# Side chains at the interface of a minibinder and a TldD/PmbA family protein

The target was a TldD/PmbA family protein from Streptosporangiales.

Target sequence: MLDTLSCLEKFAAAARQHADLAVQRVSFDDPAYVSVRNRFSSTLAETVTCSQDGGFITSWGYRLGSTDNIEDAAARLAFLLAALPA

Starting minibinder: SFVKREVKRLKKVFKKYLSKKDYKKFEKKFDKKLKKIKDEKALERVVKKFSGFLEIFIDALEKSDNPEKIAKGVASLQLKYLDDYNRRAANQ

Here is the predicted structure of the unmutated complex.
């Protein structure tokens, strides 16, 4: 049985390694989730959950990647939240 | 022009997957926010970014049990990008 809470904690840790990202919240409520934003933007943010079949999923159903490669999933989120220079 | 062609392509994808009502709301907001970008090179960069996003999400849209939800999410993300970009540009 997949420990989705542990996977979300590891995802949050991976997200923190990205200079552009800030982890806003790690919630162990029902459902558990991680909220991440672009460190330099108040509007570029996403909520990520972990499915029992081992996927990191955005609030709108997009699969970022597998719990088998948490670093890749976090990198995909960093790409999605990257801001353009003004 | 590149901008015109790519915006048309982006809109066609959203029109395919969003409800008529949701697409009209998106289109109005998108056009309004995009018009604020007066610098042509900046506009090209933003539209190129959105084209790149679309390429990533097309496969997900085609495979999803709920492609309308994904399309709403991508549309919302693009509007947030425009808000963020326009806010930062106005502060310069």
């Amino acid at each position: 049985m997949l420990d989705t809470l542990s996977c979300l904690e590891k995802f949050a840790a991976a997200a923190r390694q990205h200079a552009d990202l800030a982890v806003q919240r790690v919630s162990f409520d029902d459902p558990a989730y991680v909220s991440v934003r672009n460190r330099f933007s108040s509007t570029l943010a996403e909520t990520v959950t972990c499915s029992q079949d081992g996927g990191f999923i955005t609030s709108w159903g997009y699969r970022l990647g597998s719990t088998d490669n948490i670093e890749d999933a976090a990198a995909r989120l960093a790409f999605l939240l990257a801001a353009l220079p003004a | 022009s590149f901008v015109k062609r790519e915006v048309k392509r982006l809109k066609k994808v959203f029109k395919k997957y969003l409800s008529k009502k949701d697409y009209k709301k998106f289109e109005k907001k998108f056009d309004k926010k995009l018009k604020k970008i007066k610098d042509e090179k900046a506009l090209e960069r933003v539209v190129k970014k959105f084209s790149g996003f679309l390429e990533i999400f097309i496969d997900a849209l085609e495979k999803s049990d709920n492609p309308e939800k994904i399309a709403k999410g991508v549309a919302s993300l693009q509007l947030k990008y425009l808000d963020d970009y326009n806010r930062r540009a106005a502060n310069q």

All structures and all effects on binding described here were predicted by computer rather than measured.

## Around target Trp60

The first mutant, G73Y, replaced a glycine in the binder's helix 4 that only grazed target Trp60. The modelled interaction became far weaker, and the starting design remained the running best. The mutant could not be placed on the target with confidence, so it offered no new contacts to interpret. Glycine has no side chain and lets a helix approach another surface closely, which suggests that there was no room for a tyrosine ring.

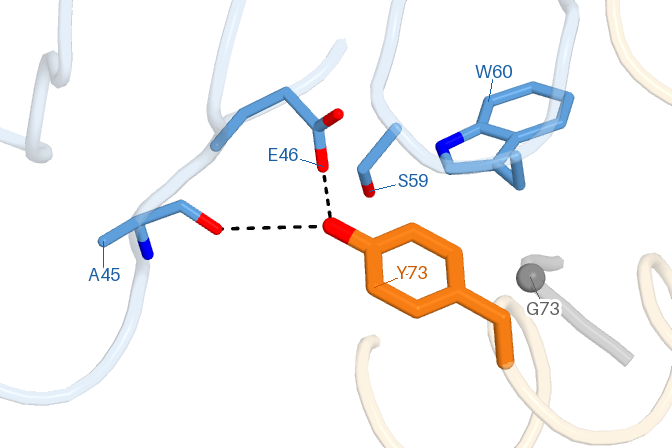
G73Y near target Ala45, Glu46, Ser59 and Trp60, with the old residue in gray, the new side chain in orange and target residues in blue. In every panel, a dashed line is a polar contact in that particular model; the description keeps to bonds found in a majority of the models.

I70T changed a binder isoleucine that rested against target Trp60 and Gly61. This strengthened the modelled interaction, and the mutant became the running best. Thr70 still lay against Trp60 and now also hydrogen-bonded to its backbone. Threonine is branched like isoleucine but carries a hydroxyl, so combining packing with a polar contact may explain the gain. Contacts also shifted elsewhere: binder Arg45 bonded to the backbone of target Ala86, and binder Phe50 met target Leu84.

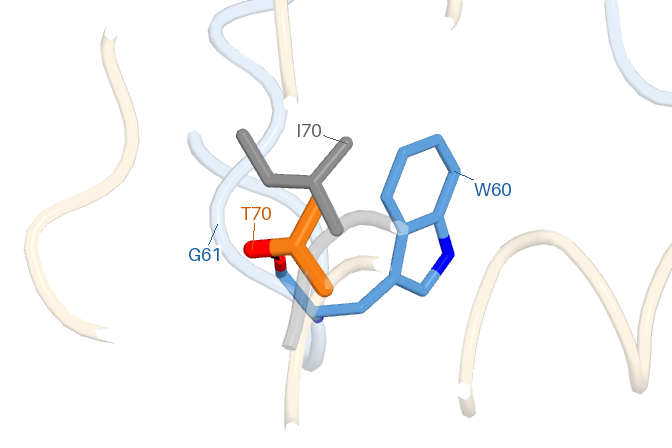
I70T beside target Trp60 and Gly61.

## Helices 3 and 4, from target Trp60 to Leu84

V46N+F53N+F57Y altered the binder's helix 3. Val46 had touched target Leu84, Phe53 had lain against target Phe79 and Leu80, and Phe57 had brushed target Trp60 and Leu80. The modelled interaction was weaker than that of the running best. Asn46 still reached Leu84 and Tyr57 settled on Trp60, but Asn53 made only faint contact with Phe79. Placing polar amides against hydrophobic side chains was a plausible cost, although the three mutations were not separated.

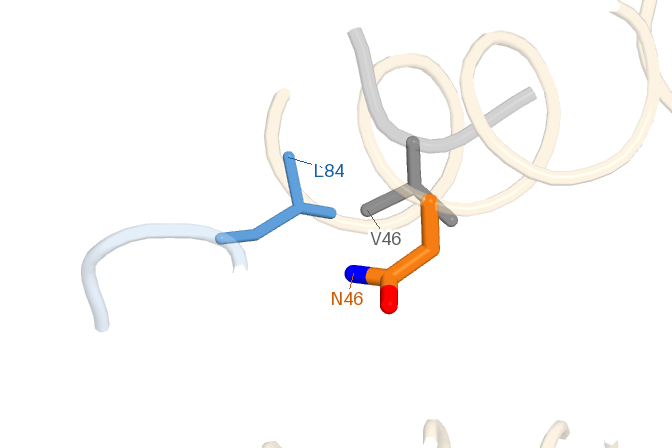
V46N beside target Leu84.

In helix 4, K69S+V74L+D83S replaced a lysine at the fringe of target Ser59 and Trp60, a valine set against Trp60, and an aspartate just within reach of target Thr43. Together they weakened the modelled interaction. Leu74 kept the contact with Trp60, Ser69 only skimmed it, and Ser83 had no lasting partner. Leucine may have fitted less well, or the serines may have made the helix less stable; the contacts changed too little to tell.

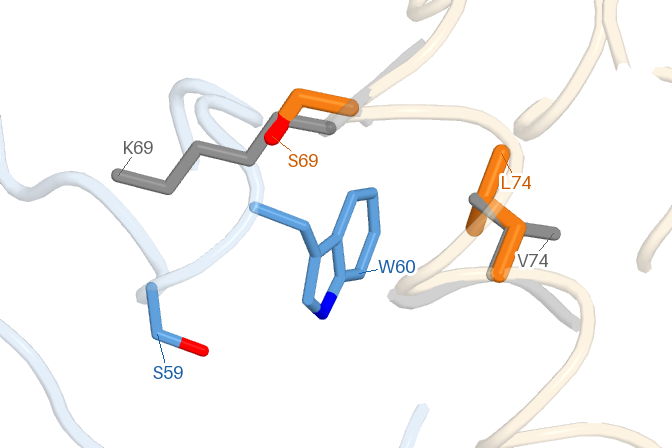
V74L and K69S near target Ser59 and Trp60.

F50Y added a hydroxyl to the binder ring that leaned on target Leu84. The result was a weaker modelled interaction, with Tyr50 hardly reaching that leucine. A hydroxyl is costly to bury without a hydrogen-bond partner, and a leucine side chain offers none, which probably made phenylalanine the better match.

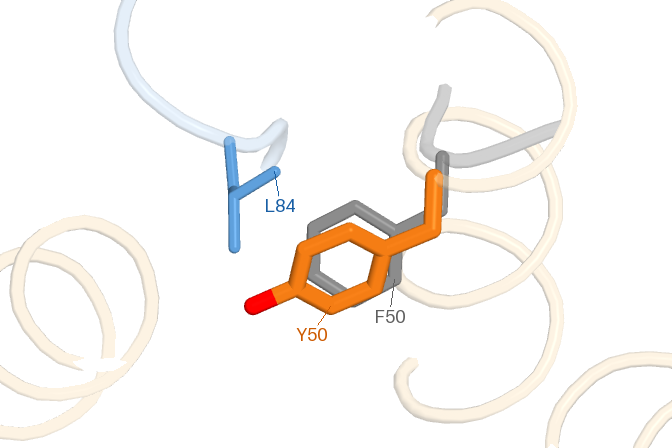
F50Y beside target Leu84.

F53K exchanged the binder ring lying on target Phe79 and Leu80 for a long, positively charged side chain. The modelled interaction stayed about the same, and the mutation was not carried forward. Lys53 hydrogen-bonded to the backbone of target Phe79 and Ala82. An amino group can donate to the carbonyls left exposed near the end of a helix, and these bonds apparently made up for the lost aromatic packing.

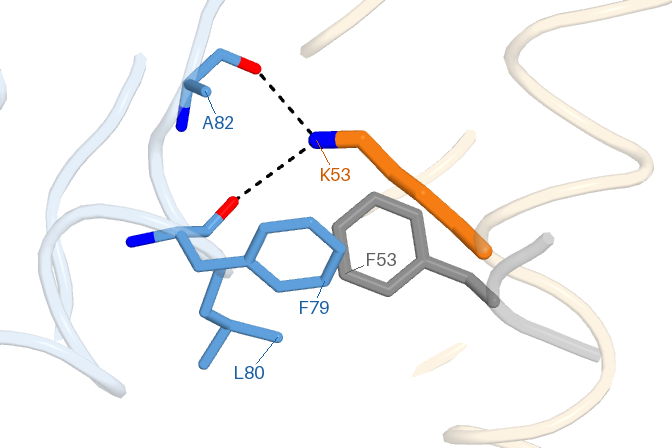
F53K with target Phe79, Leu80 and Ala82.

## Target Leu44 and the C-terminal loop

R45E+F53M+D84F spanned both binder helices. Arg45 had bonded to the backbone of target Ala86, Phe53 had covered target Phe79 and Leu80, and Asp84 had bonded to target Ser41 while touching Leu44. The modelled interaction weakened. Met53 preserved the packing, and Phe84 spread over target Asn38, Phe40, Ser41, Leu44 and Ala83, but the hydrogen bonds from positions 45 and 84 were gone. Their loss may have outweighed the broader nonpolar contact.

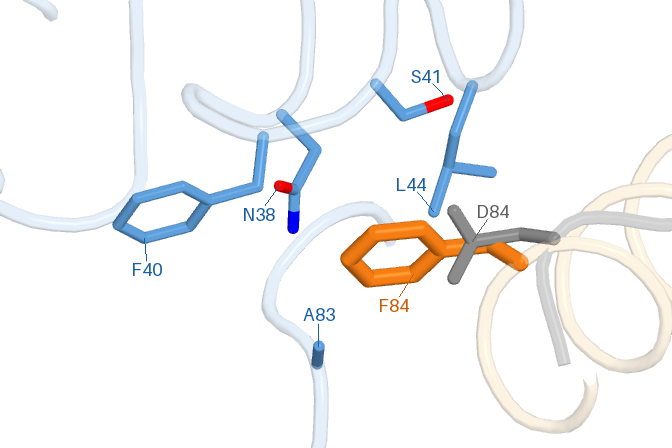
D84F among target Asn38, Phe40, Ser41, Leu44 and Ala83.

L82Y enlarged a binder leucine that had only glancing contact with target Leu84. This left the modelled interaction far weaker. Tyr82 made no consistent contact with the target, while binder Phe57 gained one with target Trp60. These small changes did not explain so large an effect; the bulkier ring may have disturbed the binder's own packing.

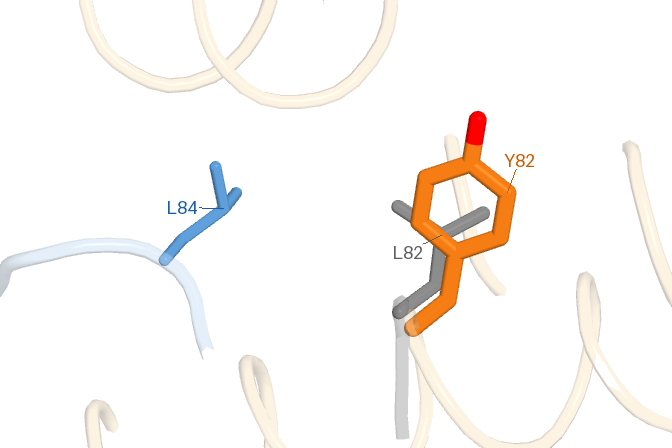
L82Y near target Leu84.

F57W+T70I+Y81H changed two aromatic residues and returned position 70 to isoleucine. Binder Phe57 had lightly touched target Trp60 and Leu80, and Thr70 had bonded to the Trp60 backbone. Binder Tyr81 had sat against target Leu44 and Leu84, bonding to the backbone of Leu80. The modelled interaction grew stronger, and all three mutations passed into the running best.

Trp57 bridged target Trp60, Tyr62 and Leu80, while His81 kept the tyrosine's contacts and added target Leu81. Ile70 gave up the hydrogen bond and regained target Gly61. The large indole plausibly filled a hydrophobic gap, and the compact imidazole may have fitted its site more closely, but no single mutation could be credited.

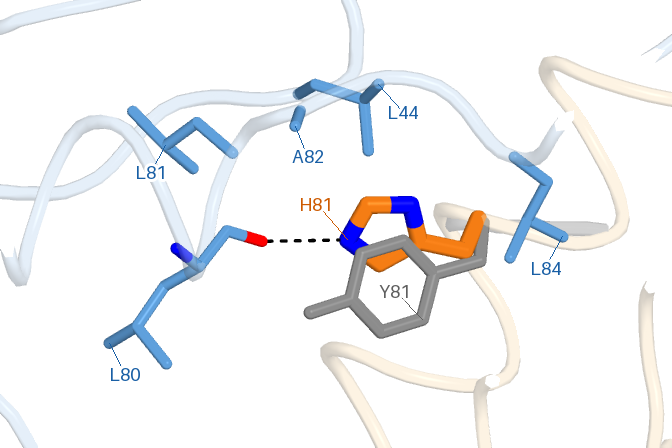
Y81H among target Leu44, Leu80, Leu81, Ala82 and Leu84.

W57F+H81L+Y85F replaced that bridging tryptophan, the histidine bonded to target Leu80, and a tyrosine lying on target Leu84 and Ala86. The strength of the modelled interaction was essentially unchanged, so the running best stood. Phe57 reached the same target residues as tryptophan had. Binder Leu81 touched target Leu44 and Leu84 without a hydrogen bond, and Phe85 added target Pro85. Extra packing, including that of binder Ile56 on target Phe79, may have offset the missing bond.

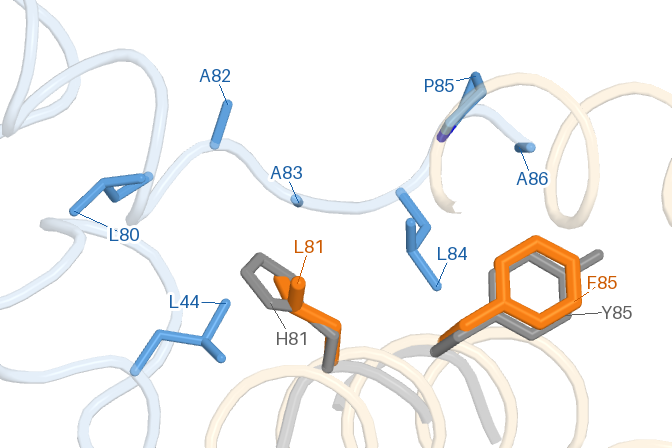
H81L and Y85F with target Leu44, Leu80 and the loop from Ala82 to Ala86.

A60Y+I70M+Y85W altered an alanine facing target Tyr62, the isoleucine on target Trp60 and Gly61, and the tyrosine on target Leu84 and Ala86. A weaker modelled interaction followed. Each new side chain kept its predecessor's partners, and Trp85 even bonded to the backbone of target Pro85, so the contacts did not account for the decline. One possibility was that larger or more flexible side chains fitted poorly into sites that were already filled.

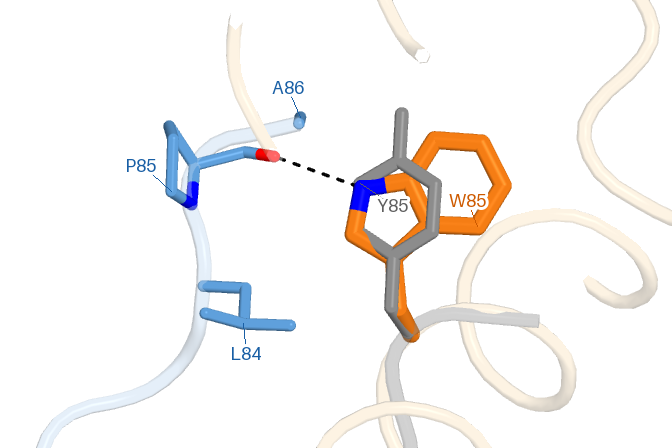
Y85W beside target Leu84, Pro85 and Ala86.

R45E+R87K+R88H replaced three binder arginines. Arg45 and Arg88 had bonded to the backbone of target Ala86 and Leu84, respectively, while Arg87 had skirted target Phe40 and Ser41. The modelled interaction lost strength. Lys87 bonded to target Ser42 and His88 to the backbone of target Phe40, but Glu45 merely brushed target Pro85. The new bonds apparently did not make up for the arginines' hold on the C-terminal loop. Glutamate, unlike arginine, cannot normally donate a hydrogen bond to a backbone carbonyl.

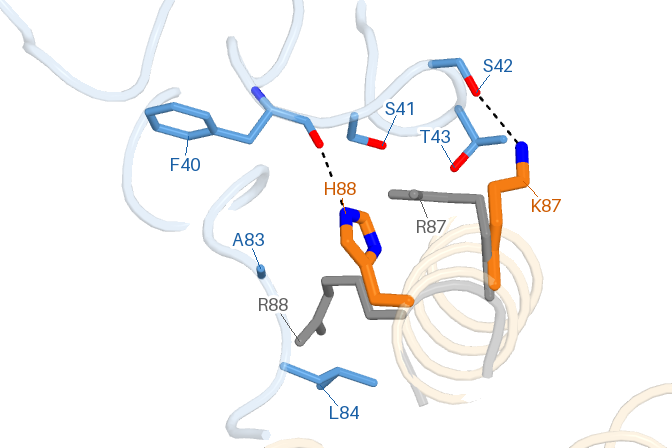
R88H and R87K near target Phe40 to Thr43, Ala83 and Leu84.

## Target Tyr62, Phe79 and the surrounding surface

A60G removed the binder methyl group that touched target Tyr62. The modelled interaction came out weaker. Gly60 had no stable contact, and binder Trp57 lost its contact with target Trp60, although the backbone of binder Ile56 gained a hydrogen bond to Tyr62. Alanine probably served both as a small packing group and as support for the helix, which the more flexible glycine tends to loosen.

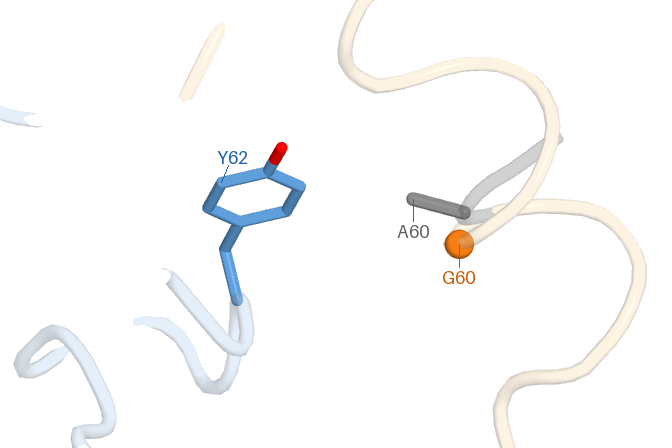
A60G beside target Tyr62.

Next came V46I+L77I+D84Q. Binder Val46 had rested on target Leu84; Leu77 had lightly touched target Glu46, Trp60, Leu80 and Leu81; and Asp84 had bonded to target Ser41 and lain against Leu44. The modelled interaction weakened sharply. Ile46 stayed on Leu84 and Ile77 met Leu80, but Gln84 traded the aspartate's contacts for target Ala83. Binder Trp57 also came away from target Trp60 and Leu80. The missing Ser41 bond and altered packing along the helices may both have contributed, even though each substitution looked chemically mild.

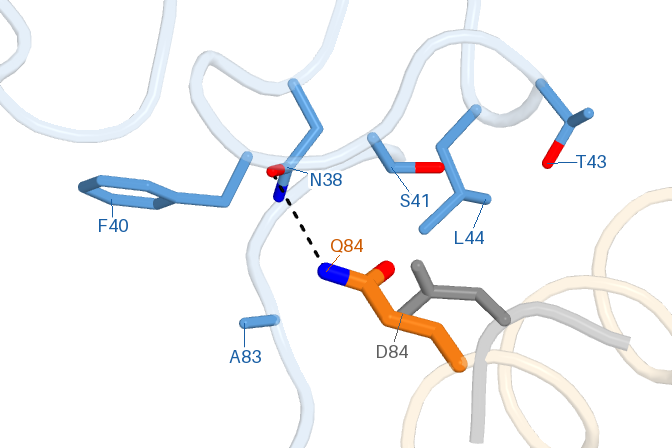
D84Q among target Asn38, Phe40, Ser41, Thr43, Leu44 and Ala83.

F53K was then tried on the running best carrying Trp57, Ile70 and His81, in which Phe53 lay against target Phe79 alone. The modelled interaction strengthened, making this mutant the running best. Lys53 both rested on Phe79 and bonded to its backbone. Elsewhere, binder Ile56 reached Phe79, Lys80 bonded to the backbone of target Ala45, and Tyr85 met target Pro85.

Lysine's hydrocarbon stem and charged tip could each serve a purpose here. The same mutation had been neutral earlier, perhaps because the phenylalanine then had more packing to lose. Its value thus depended on the rest of the binder.

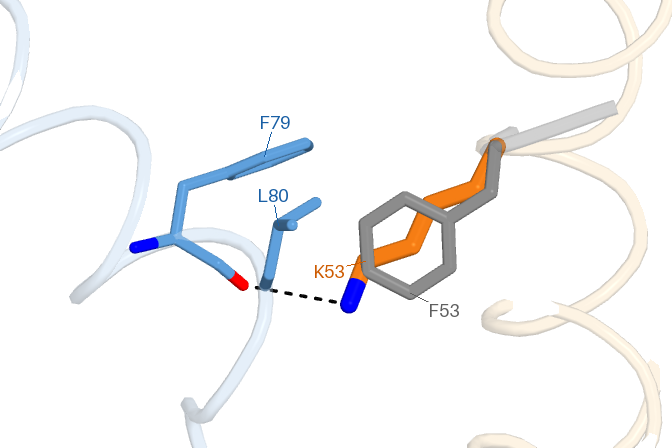
F53K beside target Phe79 and Leu80.

R45L+I56R+V74T replaced the arginine bonded to target Ala86, the isoleucine lying on target Tyr62 and Phe79, and the valine on target Trp60. A far weaker modelled interaction resulted. Leu45 only grazed target Pro85, Arg56 kept Phe79 but lost Tyr62, and Thr74 scarcely reached Trp60. The likely problem was a combined mismatch, with a nonpolar residue at a hydrogen-bonding site and polar residues at hydrophobic ones.

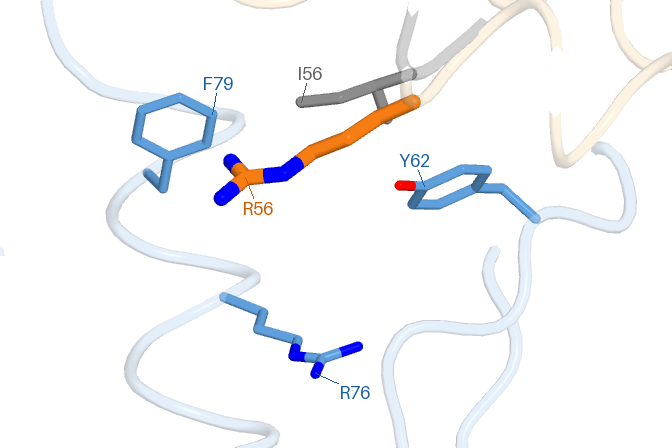
I56R near target Tyr62, Arg76 and Phe79.

K28R+G73V+V74G changed a helix 2 lysine with no regular target contact, the glycine at the edge of target Trp60, and the valine resting on that tryptophan. The modelled interaction was much weaker. Arg28 stayed out of the interface, Val73 now pressed against Trp60, and Gly74 lost contact. Binder Trp57, Lys69 and Ile70 also parted from target Tyr62, Trp60 and Gly61, respectively. Bulk at position 73 may have displaced the helix, consistent with G73Y, though the removal of Val74 could also have mattered.

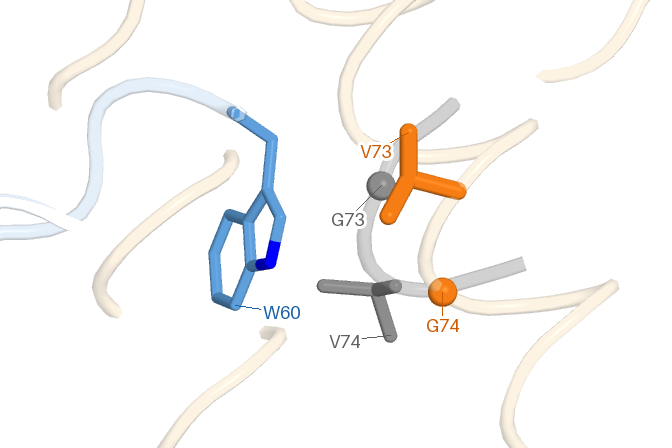
G73V and V74G beside target Trp60.

## The interface as a whole

The best design overall differed from the start by F53K+F57W+Y81H. Its modelled interaction was far stronger than that of the starting design, and its interface was predicted with confidence.

Final sequence: SFVKREVKRLKKVFKKYLSKKDYKKFEKKFDKKLKKIKDEKALERVVKKFSGKLEIWIDALEKSDNPEKIAKGVASLQLKHLDDYNRRAANQ

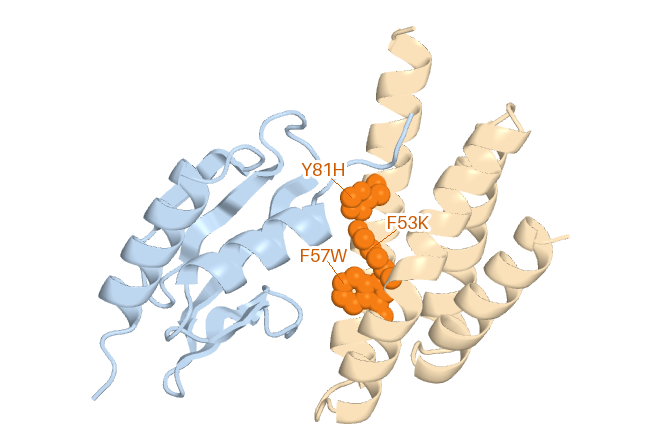
The final complex, with the target in pale blue, the binder in pale orange and the side chains that differ from the start as orange spheres.

The predictions favored a close hydrophobic fit over target Trp60, Tyr62, Phe79 and Leu80. On the binder, this meant an aromatic residue at 57, aliphatic residues at 56 and 74, a small alanine at 60 and glycine at 73. Position 70 suited a branched side chain: the best design had isoleucine, although threonine did better in the only direct comparison. Binder Val46, Phe50 and an aromatic residue at 85 covered target Leu84.

Around this packing, the predictions favored hydrogen bonds, mostly to the target's backbone, from binder Arg45, Lys53, Lys80 and Arg88, together with the bond from Asp84 to target Ser41. The benefit of Lys53 depended on its surroundings. Binder His81 combined packing with a backbone bond, although leucine was tolerated there alongside other mutations.

The clearest changes to avoid were tyrosine at binder positions 73, 82 and 50, and glycine at 60. Combined mutants also argued, less directly, against replacing Arg45 or Asp84 and against making positions 56 and 74 polar.